Side-chain preferences of a minibinder against a bdelloid SCP domain-containing protein

The target was an SCP domain-containing protein from Bdelloidea, possibly a single domain of it: MDCSKLKGMLNIDLDSSNFHEFPYLNKYLERPMQSFTPAQKKFQREMLDAHNNNRSHHCTKSLQLDDRLSRSAQDYAQRLANLNKMVHSGTKGLGENLYMMSSSDKIANVNGSKVTGAWYDEIKEYNYTQPSFSMKTGHFTQVVWKDSQRLGVGFAFSNGGRSLFIVAQYEPPGNVLGAFDKNVLPQKC

The starting design was a minibinder of 63 residues: MSEDEEEVTLYYEDLPEYKDIDPVDLANLLLKEAEKLAKERGYNGAKIEMLDHYIKAIIYNKK

The site centred on the target strand running from L98 to S103, together with helical residues such as K114, A118, W119, E122 and H139 and loops bearing N84 to M86, H88, S104, M135 and K136. The binder's second strand paired with this target strand, backbone to backbone, through A46, I48 and M50, while its first helix lay against the site through V24, N28, L31 and E35. All structures and binding outcomes described here were computed by a model, and none was measured. Each step mutated the template, meaning the best design up to that point, and was compared with it. Mutated positions always belong to the binder.

Step 1. A46->P was predicted to bind far worse. In the template, the backbone of A46 hydrogen-bonded to target S104 at one end of the strand pairing. Proline lacks an amide hydrogen and restricts the backbone, so it probably disrupted that pairing. The variant could not be placed reliably on the target, and A46 stayed.

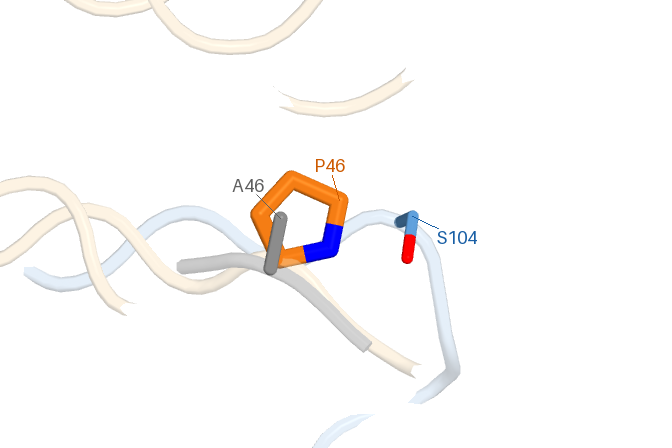
A46->P is shown beside target S104, with the old side chain in gray, the new one in orange and target residues in blue. Here and below, any dashes link polar atoms that lie close in one sampled model; the text goes by what most predictions agree on, which may be fewer bonds.

Step 2. With A46->K + E49->K + K62->L, predicted affinity was much lower, and no dependable binding mode emerged. A46 had paired with target S104, E49 had hydrogen-bonded to and rested on target Y99, and K62 had formed a salt bridge with target D105. Losing that bridge or adding positive charge near target K114 may have hurt, but the effects could not be separated. The template was unchanged.

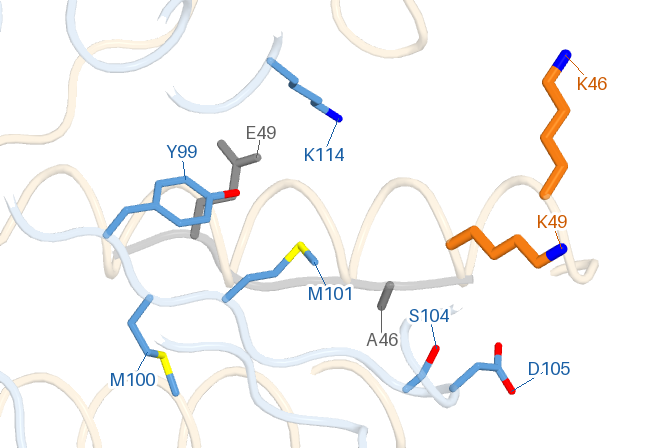
E49->K and A46->K are shown near target Y99, S104 and K114, with the variant laid onto the template's pose.

Step 3. D22->F + E49->M + D52->T was predicted to diminish binding greatly. Each replaced carboxylate had had a polar role: D22 in a salt bridge with target K85, E49 in a hydrogen bond to target Y99, and D52 in hydrogen bonds to target H88 and H139. The complex became uncertain, plausibly through the loss of these pairings, and the set was dropped.

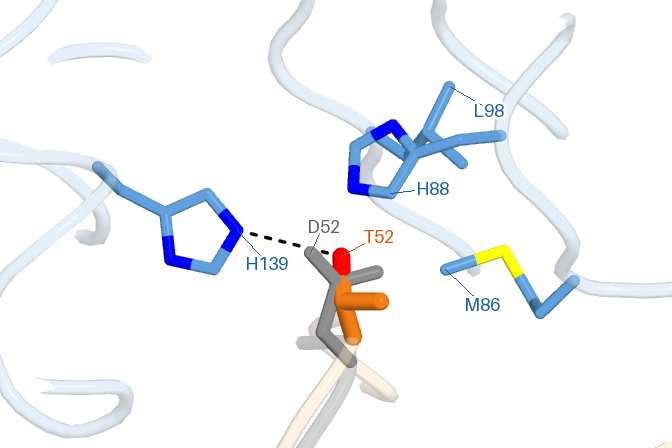
D52->T is shown among target M86, H88, L98 and H139.

Step 4. For L31->A, predicted affinity was far lower. L31 had reached from the first helix to lie against target S102 and S103. Alanine was probably too short to cover this stretch, and the model no longer settled on a convincing complex. Leucine remained.

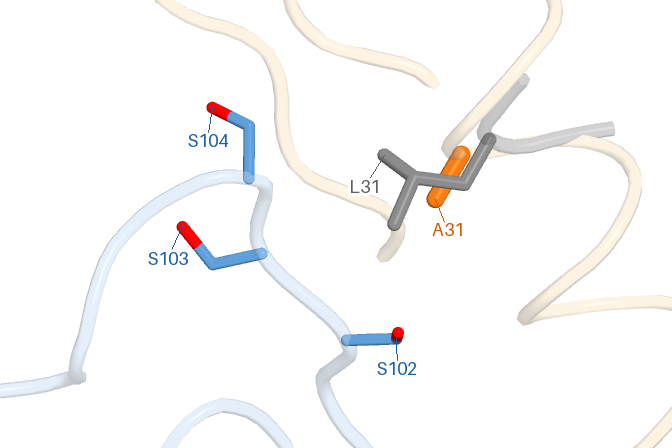
L31->A is shown against target S102, S103 and S104.

Step 5. L31->M was predicted to bind worse. Methionine still lay against target S102 and S103 and also reached S104, while binder H53 gained contact with target K136. However, the hydrogen bonds from binder N28 to target S102 and from binder Y54 to target E122 disappeared, as did the contact of binder L51 with target A118. The longer, more flexible side chain may have shifted the binder's seating, and it was not kept.

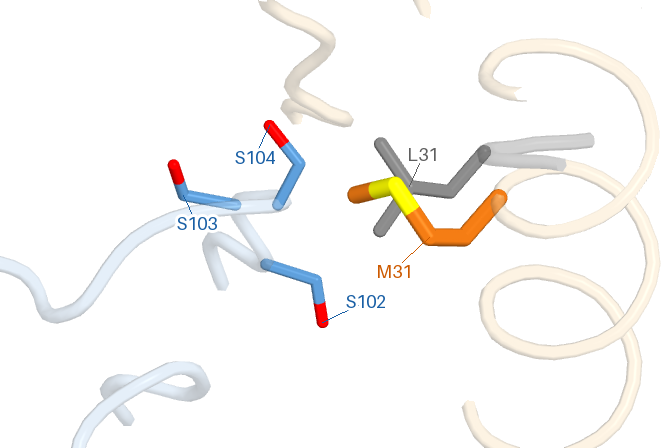
L31->M is shown with target S102, S103 and S104.

Step 6. Y60->R was predicted to diminish binding sharply. Y60, on the third strand, had only grazed target S103, so its contacts did not explain why the variant lacked a reliable placement. The ring may have supported the binder's own fold. The template kept its tyrosine.

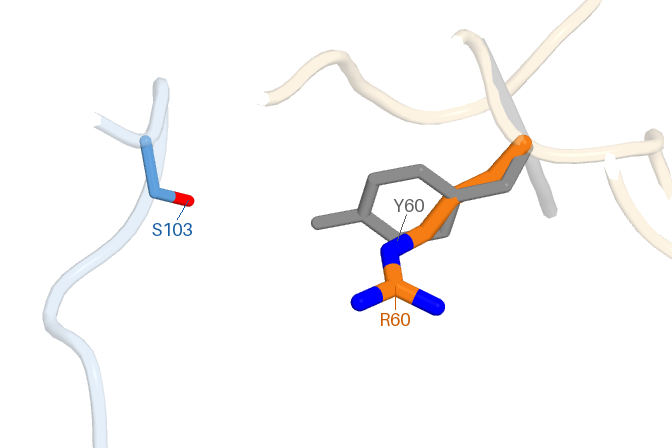
Y60->R is shown near target S103.

Step 7. The variant E35->I + I48->L + E49->D was predicted to bind much worse. E35 had rested on target S104, I48 had paired its backbone with target S102, and E49 had hydrogen-bonded to target Y99. Leucine favors strands less than isoleucine does, and aspartate has a shorter reach than glutamate, but with the arrangement now uncertain, no single cause could be identified. None of the mutations was carried forward.

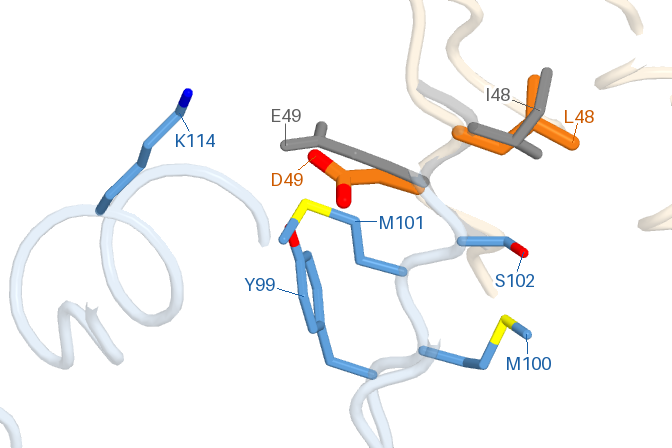
E49->D and I48->L are shown near target Y99, S102 and K114, with the variant laid onto the template's pose.

Step 8. After M50->I, predicted affinity was lower. Isoleucine preserved the packing against target M86 and M100 and the backbone pairing with M100, and the only loss was the packing of binder D22 against target K85. The contacts therefore explained little, although unbranched methionine may have adapted better to the target's methionines. M50 was retained.

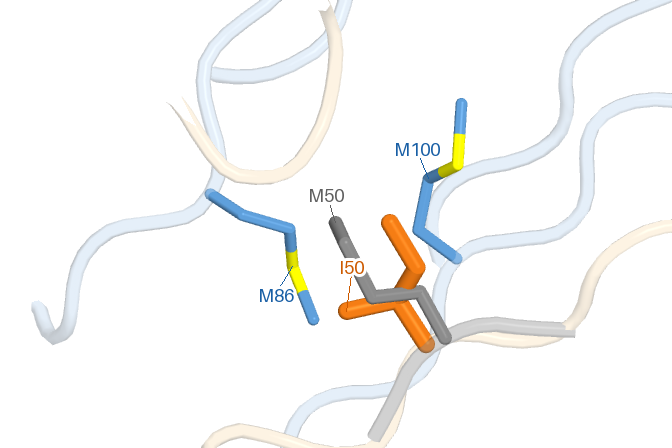
M50->I is shown against target M86 and M100.

Step 9. L31->H was predicted to diminish binding. A flat, polar ring replaced the leucine that had covered target S102 and S103, and the variant's position on the target was left in doubt. Taken with alanine and methionine, this suggested that the spot suited the particular size and branched shape of leucine, which stayed in place.

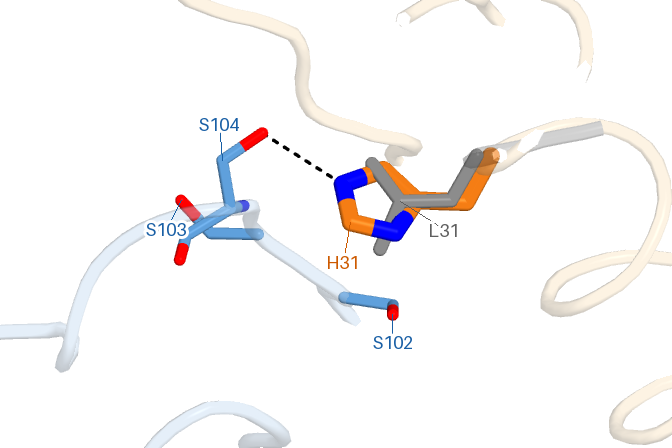
L31->H is shown next to target S102, S103 and S104.

Step 10. K47->A was predicted to bind better. K47, on the pairing strand, had lain against target M101 and S103 but had brought its positive charge close to target K114. Alanine kept only the contact with S103. Binder H53 gained contact with target E122 and K136, whereas binder V24 and L51 lost touch with target F165 and A118, respectively, and binder Y54 lost its hydrogen bond to E122. Relief of the charge repulsion probably outweighed these losses. This variant became the template.

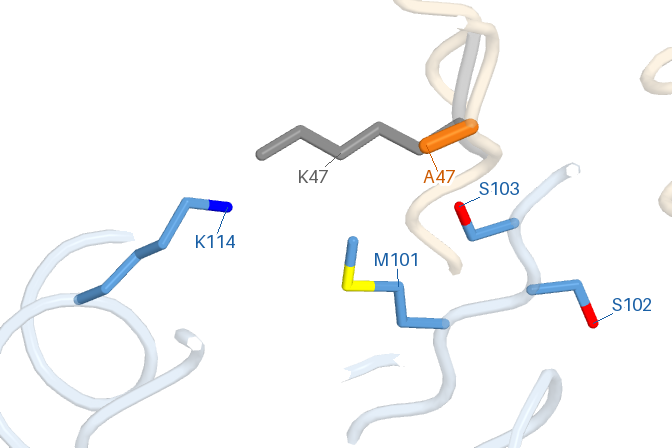
K47->A is shown with target M101, S102, S103 and K114.

Step 11. With Y54->R, predicted affinity was higher. In this template Y54 merely brushed target A118, and arginine did the same; the only gain was renewed packing of binder V24 against target F165. The contacts gave no clear reason for the result, though a positive charge in the neighborhood of target E122 may have helped at a distance. R54 joined A47 in the template.

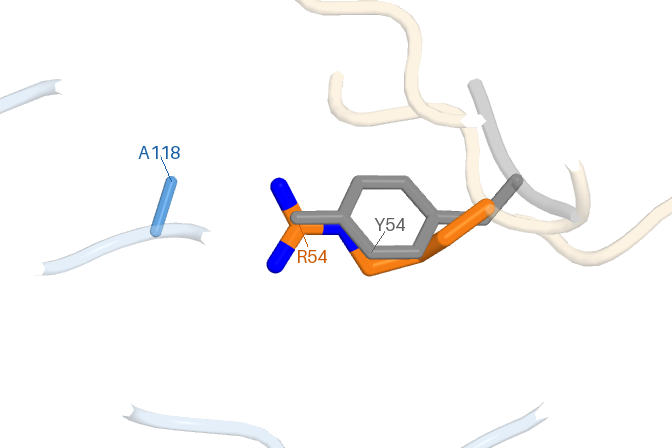
Y54->R is shown beside target A118.

Step 12. D52->L was predicted to bind far worse. D52, in the loop after the pairing strand, had hydrogen-bonded to target H88 and H139. Leucine is similar in size but cannot make such bonds, and no trustworthy complex was obtained. Because the mutation was made alone, it pointed to a need for a polar partner for these histidines. The template kept D52.

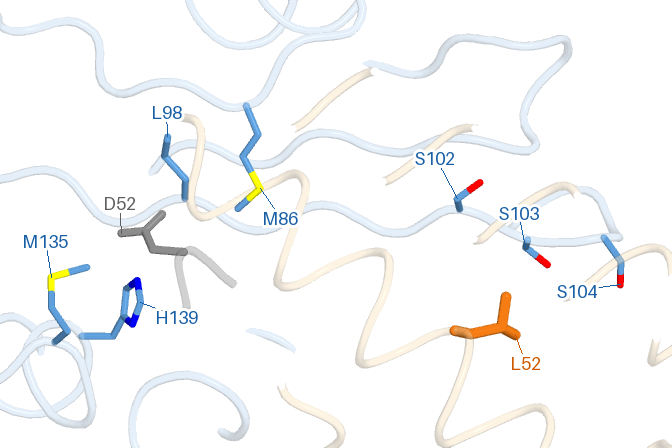
D52->L is shown with target residues including L98, M135 and H139, with the variant laid onto the template's pose.

Step 13. E13->Q + P23->N + V24->I was predicted to diminish binding substantially. Q13 gave up the salt bridge with target K136 and kept only a faint contact. N23 hydrogen-bonded to the backbone of target M86, which proline had scarcely reached. I24 held on to target N84, K85, M86 and F165 but not M100, and binder N28 lost its hydrogen bond to target S102. The new bond apparently did not offset these losses, or perhaps the loss of proline's rigidity at the start of the helix. The set was discarded.

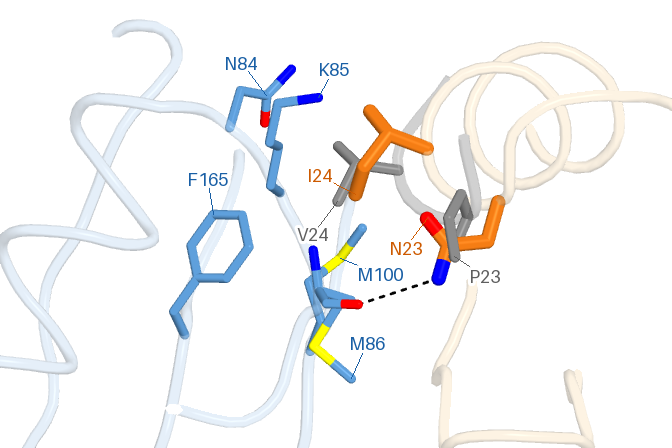
V24->I and P23->N are shown near target N84, K85, M86, M100 and F165.

Step 14. Predicted affinity was lower for I48->T + E49->R + L51->M. T48 maintained the backbone pairing with target S102, and R49 still rested on target Y99 but without the hydrogen bond. M51 stayed against target Y99 and W119 while exchanging H139 for A118. Binder R54 gained a salt bridge with target E125, but binder V24 and H53 lost contact with target F165 and K136, respectively. The missing bond to Y99 was one possible cause among several, and the template stood.

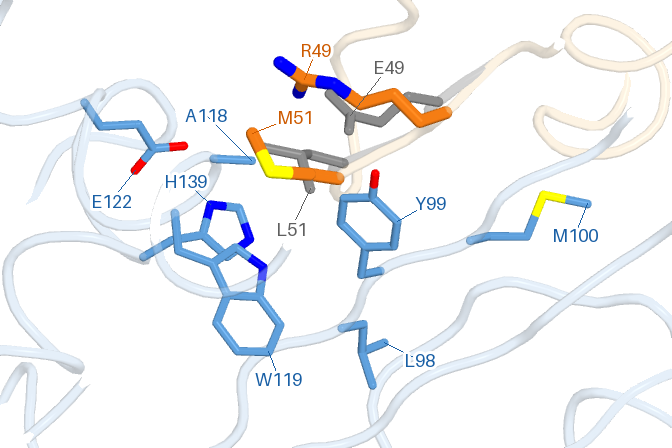
L51->M and E49->R are shown among target Y99, A118, W119, E122 and H139.

Step 15. A47->R + L51->R + Y60->I was predicted to bind much worse. R47 regained packing on target M101 but again put a positive charge near target K114. R51 left target Y99, formed a salt bridge with target E122, and packed against and hydrogen-bonded to the backbone of target A118. I60 lost the hydrogen bonds that Y60 made to target S103 and D105 in this template. Binder E49 and R54 gained salt bridges with target K114 and E125, respectively, while binder E13 lost its bridge with target K136. The restored repulsion and a charge beside target W119 may have cost more than the new pairs returned. The mutations were not adopted.

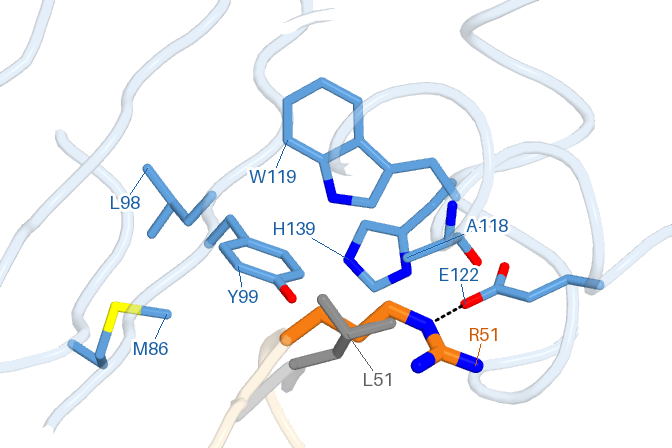
L51->R is shown among target Y99, A118, W119, E122 and H139.

Step 16. D52->E + H53->D + Y60->F was predicted to boost binding. E52 preserved the hydrogen bonds to target H88 and H139 and added packing against H88 and L98. D53 lost the hydrogen bond that H53 had made to the backbone of target M135, and only skimmed M135, K136 and H139. F60 had no lasting contact with the target, and binder K62 parted from target D105. New salt bridges joined binder E5 to target K114 and binder R54 to target E122. These bridges and the longer reach of glutamate may have contributed, but no mutation could be credited alone. The whole set entered the template.

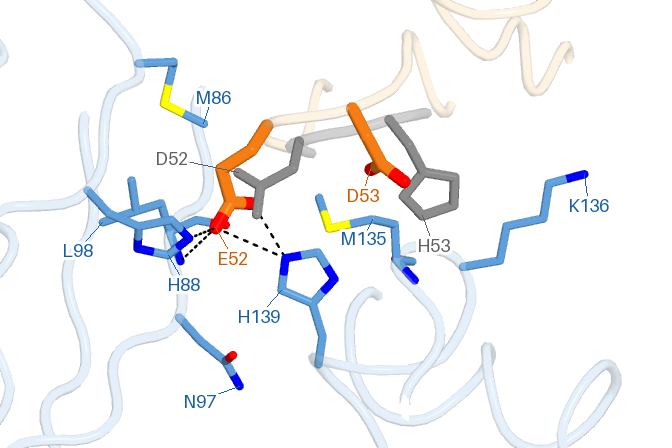
D52->E and H53->D are shown with target H88, L98, M135, K136 and H139.

The best design overall carried K47->A + D52->E + H53->D + Y54->R + Y60->F. It was predicted to bind far better than the starting design, and its interface was modelled with confidence.

Its sequence was: MSEDEEEVTLYYEDLPEYKDIDPVDLANLLLKEAEKLAKERGYNGAAIEMLEDRIKAIIFNKK

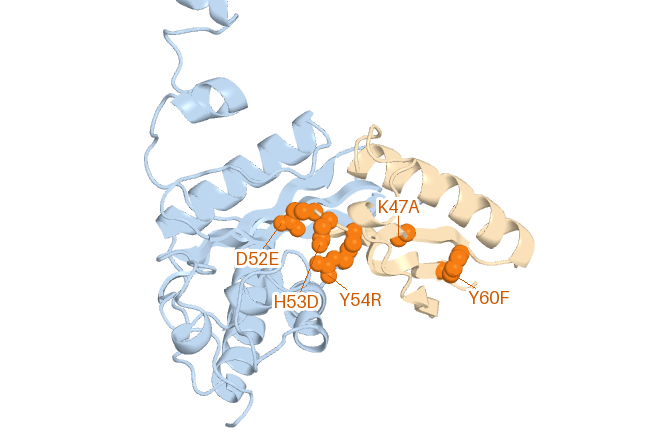
The whole final complex is shown with the target in pale blue, the binder in pale orange and the side chains that differ from the start as orange spheres.

For this target, the predictions favor a binder strand whose positions 46, 48 and 50 pair with the backbone of target S104, S102 and M100, with no proline at 46. They favor nonpolar packing around that strand: leucine rather than alanine, methionine or histidine at 31 over target S102 and S103, and methionine rather than isoleucine at 50 against target M86 and M100. Binder V24 against target N84 to M86 and binder L51 against target Y99 and W119 complete the packing, although neither was varied alone.

Among polar positions, the predictions favor a carboxylate at 52 for target H88 and H139, a small uncharged residue at 47 near target K114, and arginine at 54 near target E122. The best design also set acidic E5, E13, D22 and E49 against the target lysines K114, K136 and K85, with E49 hydrogen-bonded to target Y99 and N28 to target S102, though their individual worth was not isolated. An aromatic ring at 60 appears preferable even without steady target contact. The predictions argue against positive charge near K114, a hydrophobic residue facing the histidines, and assuming that additional contacts mean a better design.